# A nanobody against a Desulfosarcina GST N-terminal domain protein

An arginine on one of the target's helices was the most distinctive residue of this site, with aliphatic, aromatic and acidic side chains of the starting nanobody gathered around it. The target was a GST N-terminal domain-containing protein from Desulfosarcina. All structures and effects on binding described here were computed predictions, and none was measured.

Target sequence: MLYCPEADATPITLYGLQTCGHCKSVRKLLRERRVPFRTIFVDMLIGESRNDTLRQLKRINPTLSFPMLIVGNQIIVGFKPADIENALAALPKQ

Starting nanobody: QVQLVESGGGLVQVGGSLRLSCVVSGSGVTLLLIGWYRQAPGKRREMVADINLNDNTFYAGSVKGRFTISRDNAKKTSYLQMNNVKPEDTGVYYCRLFNGGTYWGQGTQVTVSS

Backbone model:
Amino acid sequence: MLYCPEADATPITLYGLQTCGHCKSVRKLLRERRVPFRTIFVDMLIGESRNDTLRQLKRINPTLSFPMLIVGNQIIVGFKPADIENALAALPKQ
Amino acid sequence: QVQLVESGGGLVQVGGSLRLSCVVSGSGVTLLLIGWYRQAPGKRREMVADINLNDNTFYAGSVKGRFTISRDNAKKTSYLQMNNVKPEDTGVYYCRLFNGGTYWGQGTQVTVSS
Repeated sequence: MLYCPEADATPITLYGLQTCGHCKSVRKLLRERRVPFRTIFVDMLIGESRNDTLRQLKRINPTLSFPMLIVGNQIIVGFKPADIENALAALPKQ
Repeated sequence: QVQLVESGGGLVQVGGSLRLSCVVSGSGVTLLLIGWYRQAPGKRREMVADINLNDNTFYAGSVKGRFTISRDNAKKTSYLQMNNVKPEDTGVYYCRLFNGGTYWGQGTQVTVSS
């Protein structure tokens, strides 16, 4: 069953850096699982939008390390396939 | 869709108290980081308070000790208790949710009168 991010009030979102290898690995896993998700490259943001985004990310995860994957109420930092799979399994089904 | 609705704004006298509420609606919504911002006429919108999913709180220096943020997960609601209000607290108060997306409420006016 495919996850639909537009129907979910808490969309699956990956915060990353353009040159980050772990970000590529997370995205590959999500694509292989046919999980719809969106990616925000923090290093492509500018001005107050960048500052505001970093402030918010630090308040949910003080280490402020990338990639940071938000799945429901789970925050997964780095490439951690088992944690990602567990978080996806915990999402409500459509 | 995610909707944030603020309530509780109004006129309050200097030194008084007011309690704001923000109700979040939407299927499966998670309150990872919910907070309050305010904007006075002619000024930039500024952070007032934030609370994360672990109930860690963050306050602007100008309100620390006077305002208290809280949340009720079952009701998907955040509260801002404003005590000992000052004229500089006048403005439109906006609820903000950050949970992988960013969502804003429409705002509620708070006016502090002498």

Numbering runs sequentially along each chain, with no antibody scheme. The arginine, target R59, shared a helical surface with D52, Q56, L57 and I60. Beside it, the target presented T13, Y15, R38 and I70 on strands, and T10, P11, G72 and N73 in loops. The binder's CDR2 faced R59, CDR1 spanned the loops and helix, and CDR3 reached from the helix to the strands. Each candidate was compared with the working design, the best sequence up to that point.

## F58I

Per the model, F58I probably enhanced recognition of the target. In CDR2, isoleucine rested against target R59 as phenylalanine had. Binder N56 gained a backbone hydrogen bond to R59, while binder L33 lost contact with target I60. The smaller side chain may have let CDR2 settle closer around the arginine. F58I entered the working design.

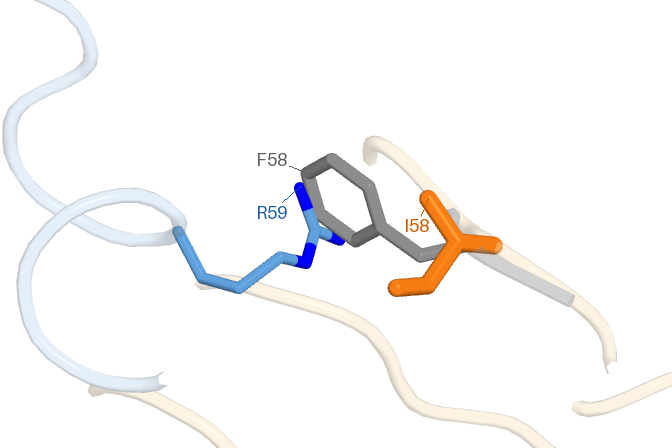
F58I beside target R59, with the old side chain in gray, the new one in orange and the target in blue. Each close-up shows one of several predicted models, with close polar atoms joined by dashes; the text follows the consensus of the predictions, so the two can differ.

## L33D+D50A+N99D

In the L33D+D50A+N99D variant, predicted recognition was far poorer. Binder L33 had lain against target Q56 and R59, D50 had formed a salt bridge with R59, and N99 had only grazed the region around target T10. The candidate could not be placed reliably and was dropped. Losing a nonpolar contact and a charge pair near R59 was a plausible cause, though the edits were not separated here.

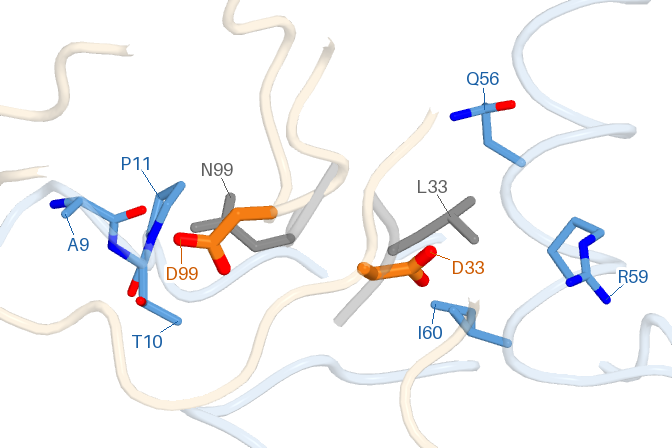
L33D and N99D laid onto the earlier pose, near target T10, P11, Q56 and R59.

## S27Y+L32P+G100S

The sequence containing S27Y+L32P+G100S was predicted to bind more loosely. In CDR1, Y27 reached target P92 where serine had made little contact, but P32 gave up leucine's contact with target N73. In CDR3, S100 leaned on target P11 and T13, keeping glycine's backbone hydrogen bond to R38 but losing the one to T13. The losses may have outweighed the added contact, and none of the edits was kept.

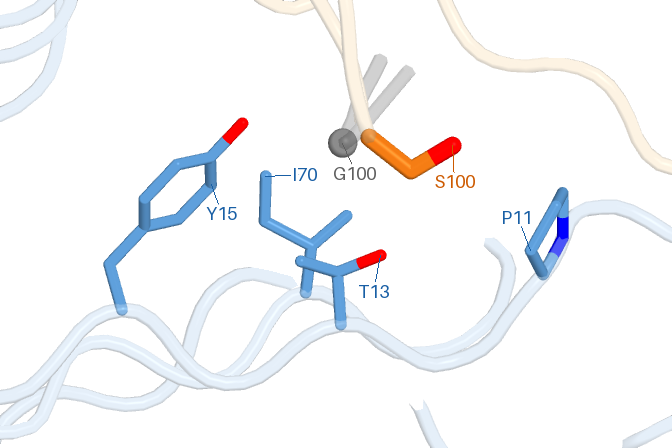
G100S with target P11, T13, Y15 and I70.

## G28S

Under G28S, modelled affinity moved downward. The CDR1 glycine had made a backbone hydrogen bond to target T10, whereas serine only brushed A9, T10 and P92. Binder V2 also lost touch with target A9. Glycine may have allowed a loop shape that serine disfavored, and it was retained.

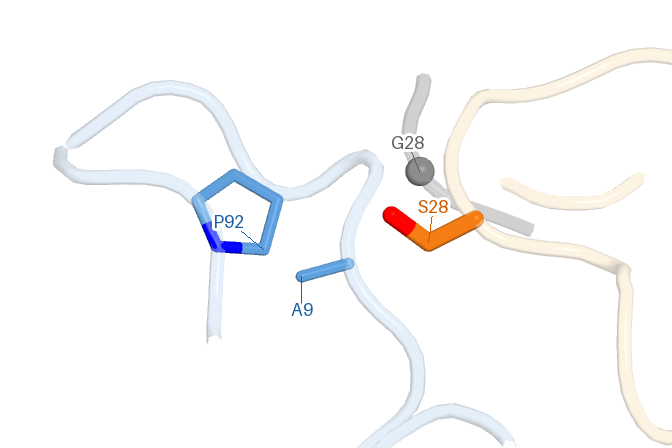
G28S with target A9 and P92.

## N99G+G100A+G101R

Against the working design, the computed outcome of N99G+G100A+G101R was positive for binding. In CDR3, G99 replaced a loosely engaged asparagine and made a backbone hydrogen bond to target Y15. A100 kept the backbone bonds to target T13 and R38 and added nonpolar contact with P11 and I70. R101, where glycine had made scant contact, met target P11 and formed a salt bridge with E6, although it lay near the like-charged R38.

Binder V2 and F98 lost contact with target A9 and I60, respectively. A closer fit along the strands probably compensated, but no single edit could be credited. All three were carried forward.

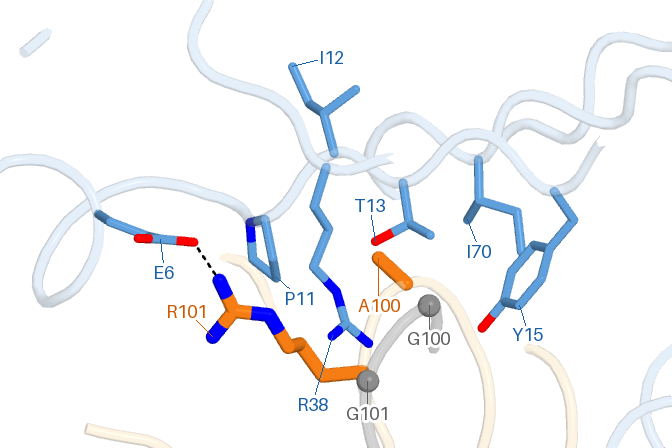
G100A and G101R among target E6, P11, T13, Y15, R38 and I70.

## L32F+F98S+G99A

The model suggested that L32F+F98S+G99A left affinity far lower than before. Binder L32 had touched target I70, N73 and I75, F98 had nestled among Y15, Q56 and L57, and G99 had bonded to Y15. No dependable pose emerged. Crowding in CDR1, loss of the CDR3 ring and a less flexible backbone were all possible causes. The candidate was discarded.

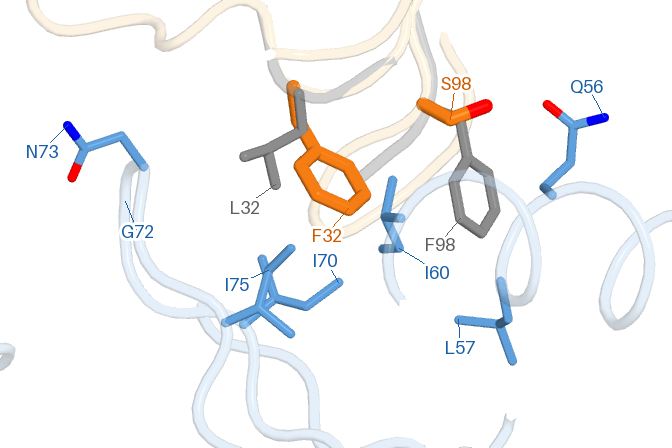
L32F and F98S laid onto the earlier pose, with target Q56, L57, I70, N73 and I75.

## N56D

Per the model, N56D probably left recognition intact. Both residues at this CDR2 position hydrogen-bonded to target R59 through the backbone, which may explain why the side chain mattered little. The added negative charge formed no salt bridge, and the working design kept N56.

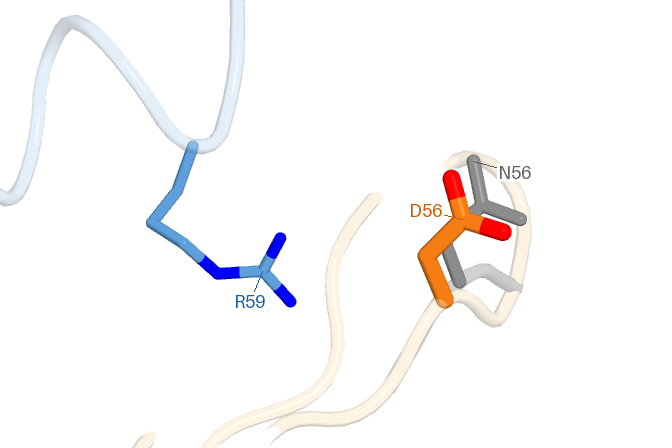
N56D beside target R59.

## A100T

In the A100T variant, computed recognition was poorer. Threonine preserved alanine's contacts and backbone bonds and also pressed against target I12 and T13. Binder L31 gained a backbone bond to target N73, while binder R101 lost contact with target P11. These contacts did not clearly explain the decline, though a branched side chain may have fitted awkwardly beside the strand. Alanine stayed.

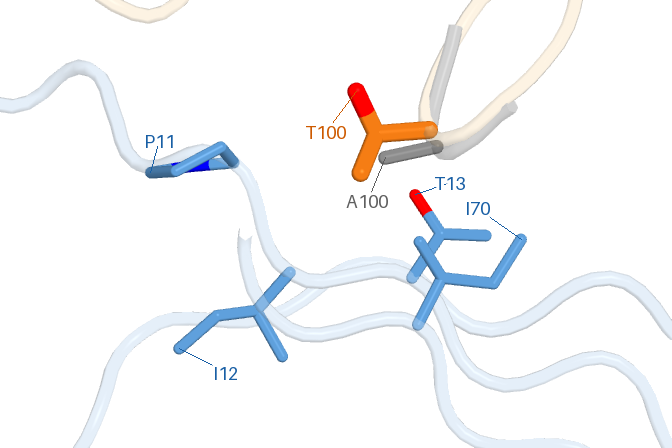
A100T with target P11, I12, T13 and I70.

## T30D

The sequence containing T30D was predicted to bind more tightly. In CDR1, threonine had touched target G72 and N73 and hydrogen-bonded to the G72 backbone. Aspartate kept only the N73 contact, but binder L31 gained a backbone bond to N73 and binder L32 reached target I60. The benefit therefore seemed to come from how the neighboring residues settled. T30D joined the working design.

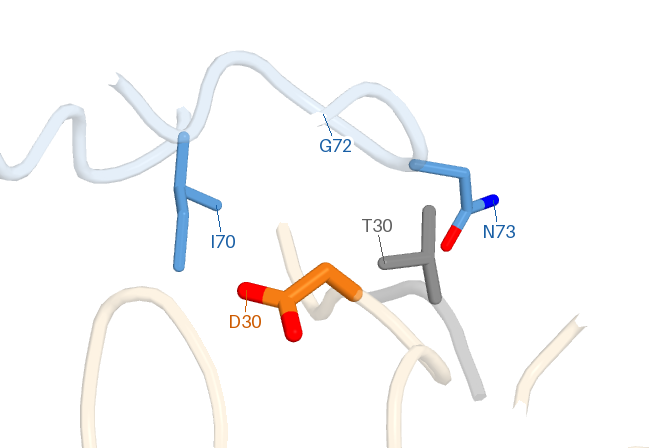
T30D with target I70, G72 and N73.

## F98Y

Under F98Y, predicted affinity fell sharply. The CDR3 phenylalanine had sat against target Y15, Q56 and L57, where strand met helix, and the tyrosine candidate had no trustworthy placement. Tyrosine adds only a hydroxyl, so the site may have lacked either room or a hydrogen-bond partner for it. The edit was rejected.

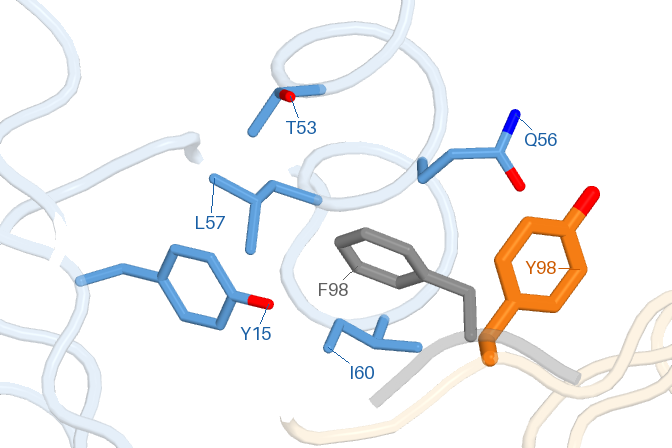
F98Y laid onto the earlier pose, among target Y15, T53, Q56, L57 and I60.

## N52Q+F98T+R101I

The computed outcome of N52Q+F98T+R101I was strongly negative for binding. Binder N52 had hydrogen-bonded to the backbone of target R59, F98 had occupied the space by Y15 and L57, and R101 had touched P11. The new complex was too uncertain to read. Removal of the ring was a reasonable suspect, but the other edits may have contributed. None was retained.

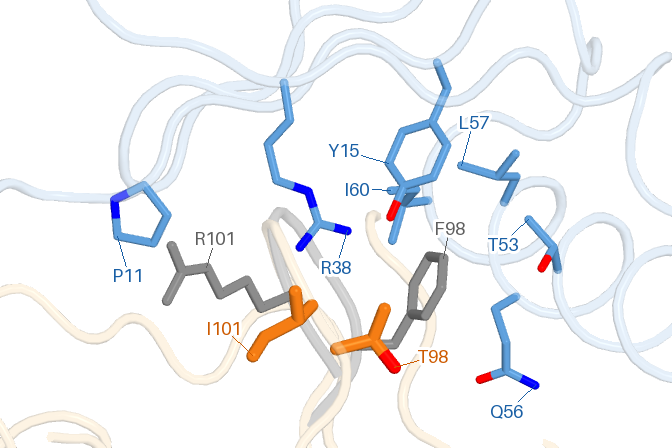
F98T and R101I laid onto the earlier pose, with target P11, Y15, R38, Q56 and L57.

## G28D+L33V+R96S

The model suggested that G28D+L33V+R96S left affinity much lower. Binder G28 had by now only skimmed target T10 and P11, but L33 had contacted Q56 and R59, and R96 in CDR3 had touched Q56 and formed a salt bridge with target D52. No reliable pose was found. Shorter side chains at 33 and 96 may have weakened the hold on the helix, and the working design stood.

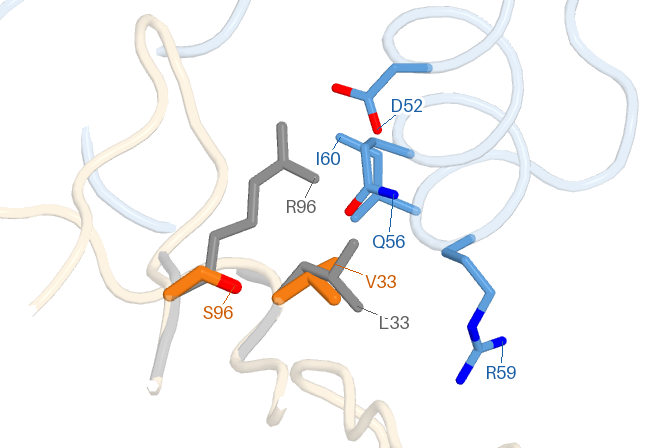
L33V and R96S laid onto the earlier pose, with target D52, Q56, R59 and I60.

## A100R

Per the model, A100R probably impaired recognition severely. Arginine still touched target P11 but lost alanine's contact with I70 and backbone bond to T13, instead hydrogen-bonding with T10 and R38. The pose shifted, separating binder D30 from target N73 and binder R101 from target P11. The long side chain apparently could not fit where a methyl group had, and it was not kept.

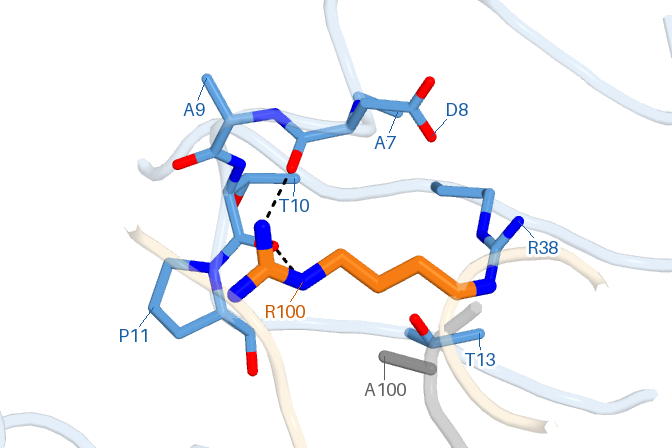
A100R with target A9, T10, P11, T13 and R38.

## F98N

In the F98N variant, predicted recognition was far poorer. With a small polar amide replacing the ring that had met target Y15, Q56 and L57, the binder could not be positioned with confidence. Together with F98Y, this suggested a need for both bulk and nonpolar character. F98 remained.

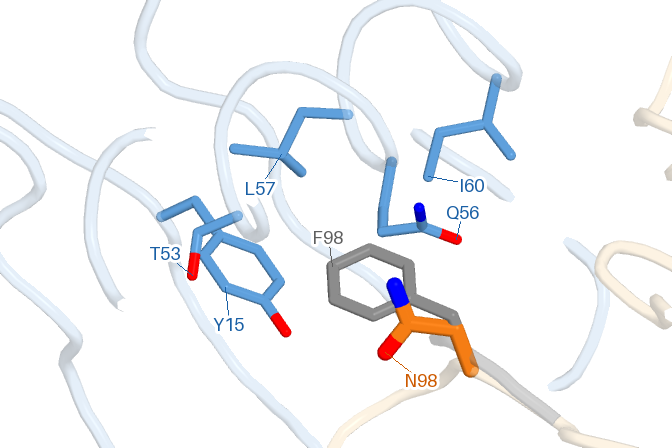
F98N laid onto the earlier pose, among target Y15, T53, Q56, L57 and I60.

## D50E

The sequence containing D50E was expected to bind much more loosely. The CDR2 aspartate had lain against target R59 in a salt bridge, and glutamate yielded no convincing complex. Because the charge was unchanged, the extra methylene may have misplaced the carboxylate or crowded its neighbors. The edit was set aside.

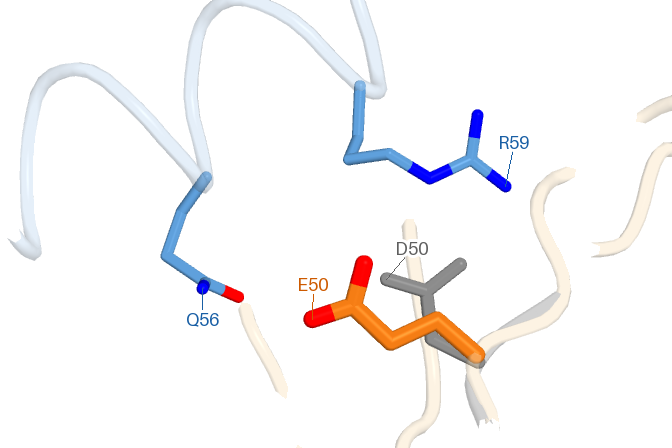
D50E laid onto the earlier pose, beside target Q56 and R59.

## L31V

Under L31V, modelled affinity dropped steeply. The CDR1 leucine had made a backbone hydrogen bond to target N73, whereas valine held no consistent target contact. In CDR3, G99 also lost its bond to target Y15, and R101 its contact with target P11. The leucine side chain may thus have supported the shape of both loops, and it was retained.

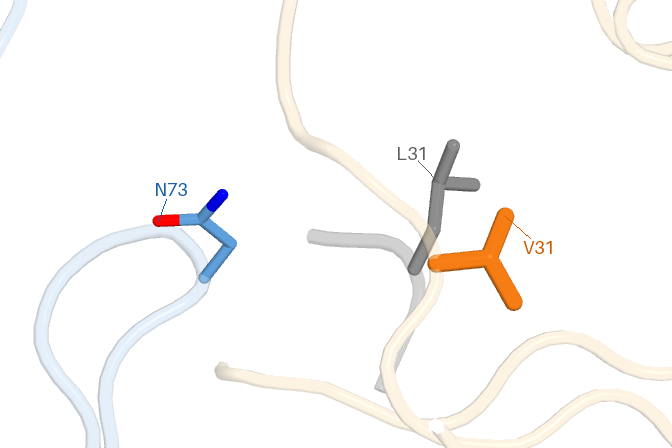
L31V beside target N73.

## D50A

Computed on its own, D50A was strongly negative for binding. Alanine removed the carboxylate that had paired with target R59, and the binder's placement became uncertain. This edit alone could therefore have accounted for the earlier L33D+D50A+N99D result, without clearing its companions. Alongside D50E, it implied that both charge and reach mattered. D50 stayed.

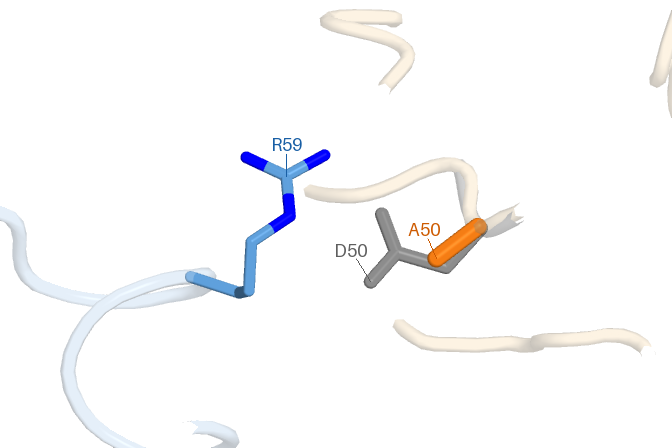
D50A laid onto the earlier pose, beside target R59.

## The resulting design

The best design carried T30D+F58I+N99G+G100A+G101R. It was predicted to bind far better than the starting nanobody, and its interface was modelled with confidence.

Final sequence: QVQLVESGGGLVQVGGSLRLSCVVSGSGVDLLLIGWYRQAPGKRREMVADINLNDNTIYAGSVKGRFTISRDNAKKTSYLQMNNVKPEDTGVYYCRLFGARTYWGQGTQVTVSS

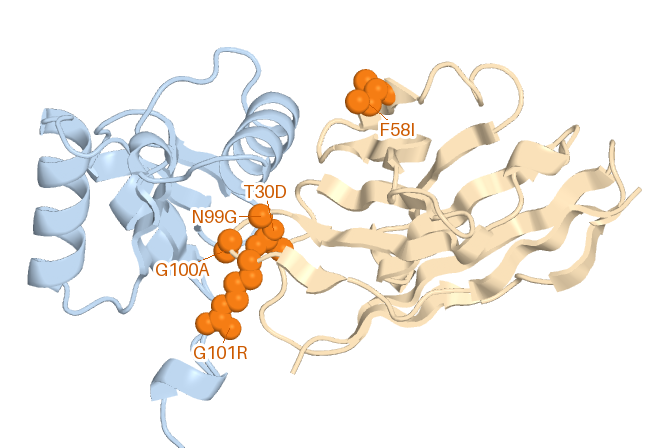
The whole final complex, with the target in pale blue, the binder in pale orange and side chains that differ from the start as orange spheres.

## What this target wanted from a binder

On the helix, the predictions favored aspartate at binder position 50, paired with target R59, and phenylalanine at 98, set against target Y15, Q56 and L57. Even the conservative D50E and F98Y were heavily disfavored. Isoleucine was preferred to phenylalanine at 58. Binder L33, N52 and R96 also engaged the helix and looked worth preserving, although they were edited only in combinations.

Along the strands, the predictions favored G99, A100 and R101 as a set, with small residues at 99 and 100 making backbone bonds to target Y15 and T13. The salt bridge from R101 to target E6 did not persist in the final design. In CDR1, they favored glycine at 28, aspartate at 30 and leucine at 31, the last two beside target N73.

The changes to avoid, by these predictions, were lengthening or neutralizing binder D50, adding polarity at 98, placing threonine or arginine at 100, and using serine at 28 or valine at 31. Added contact alone did not reliably improve predicted binding.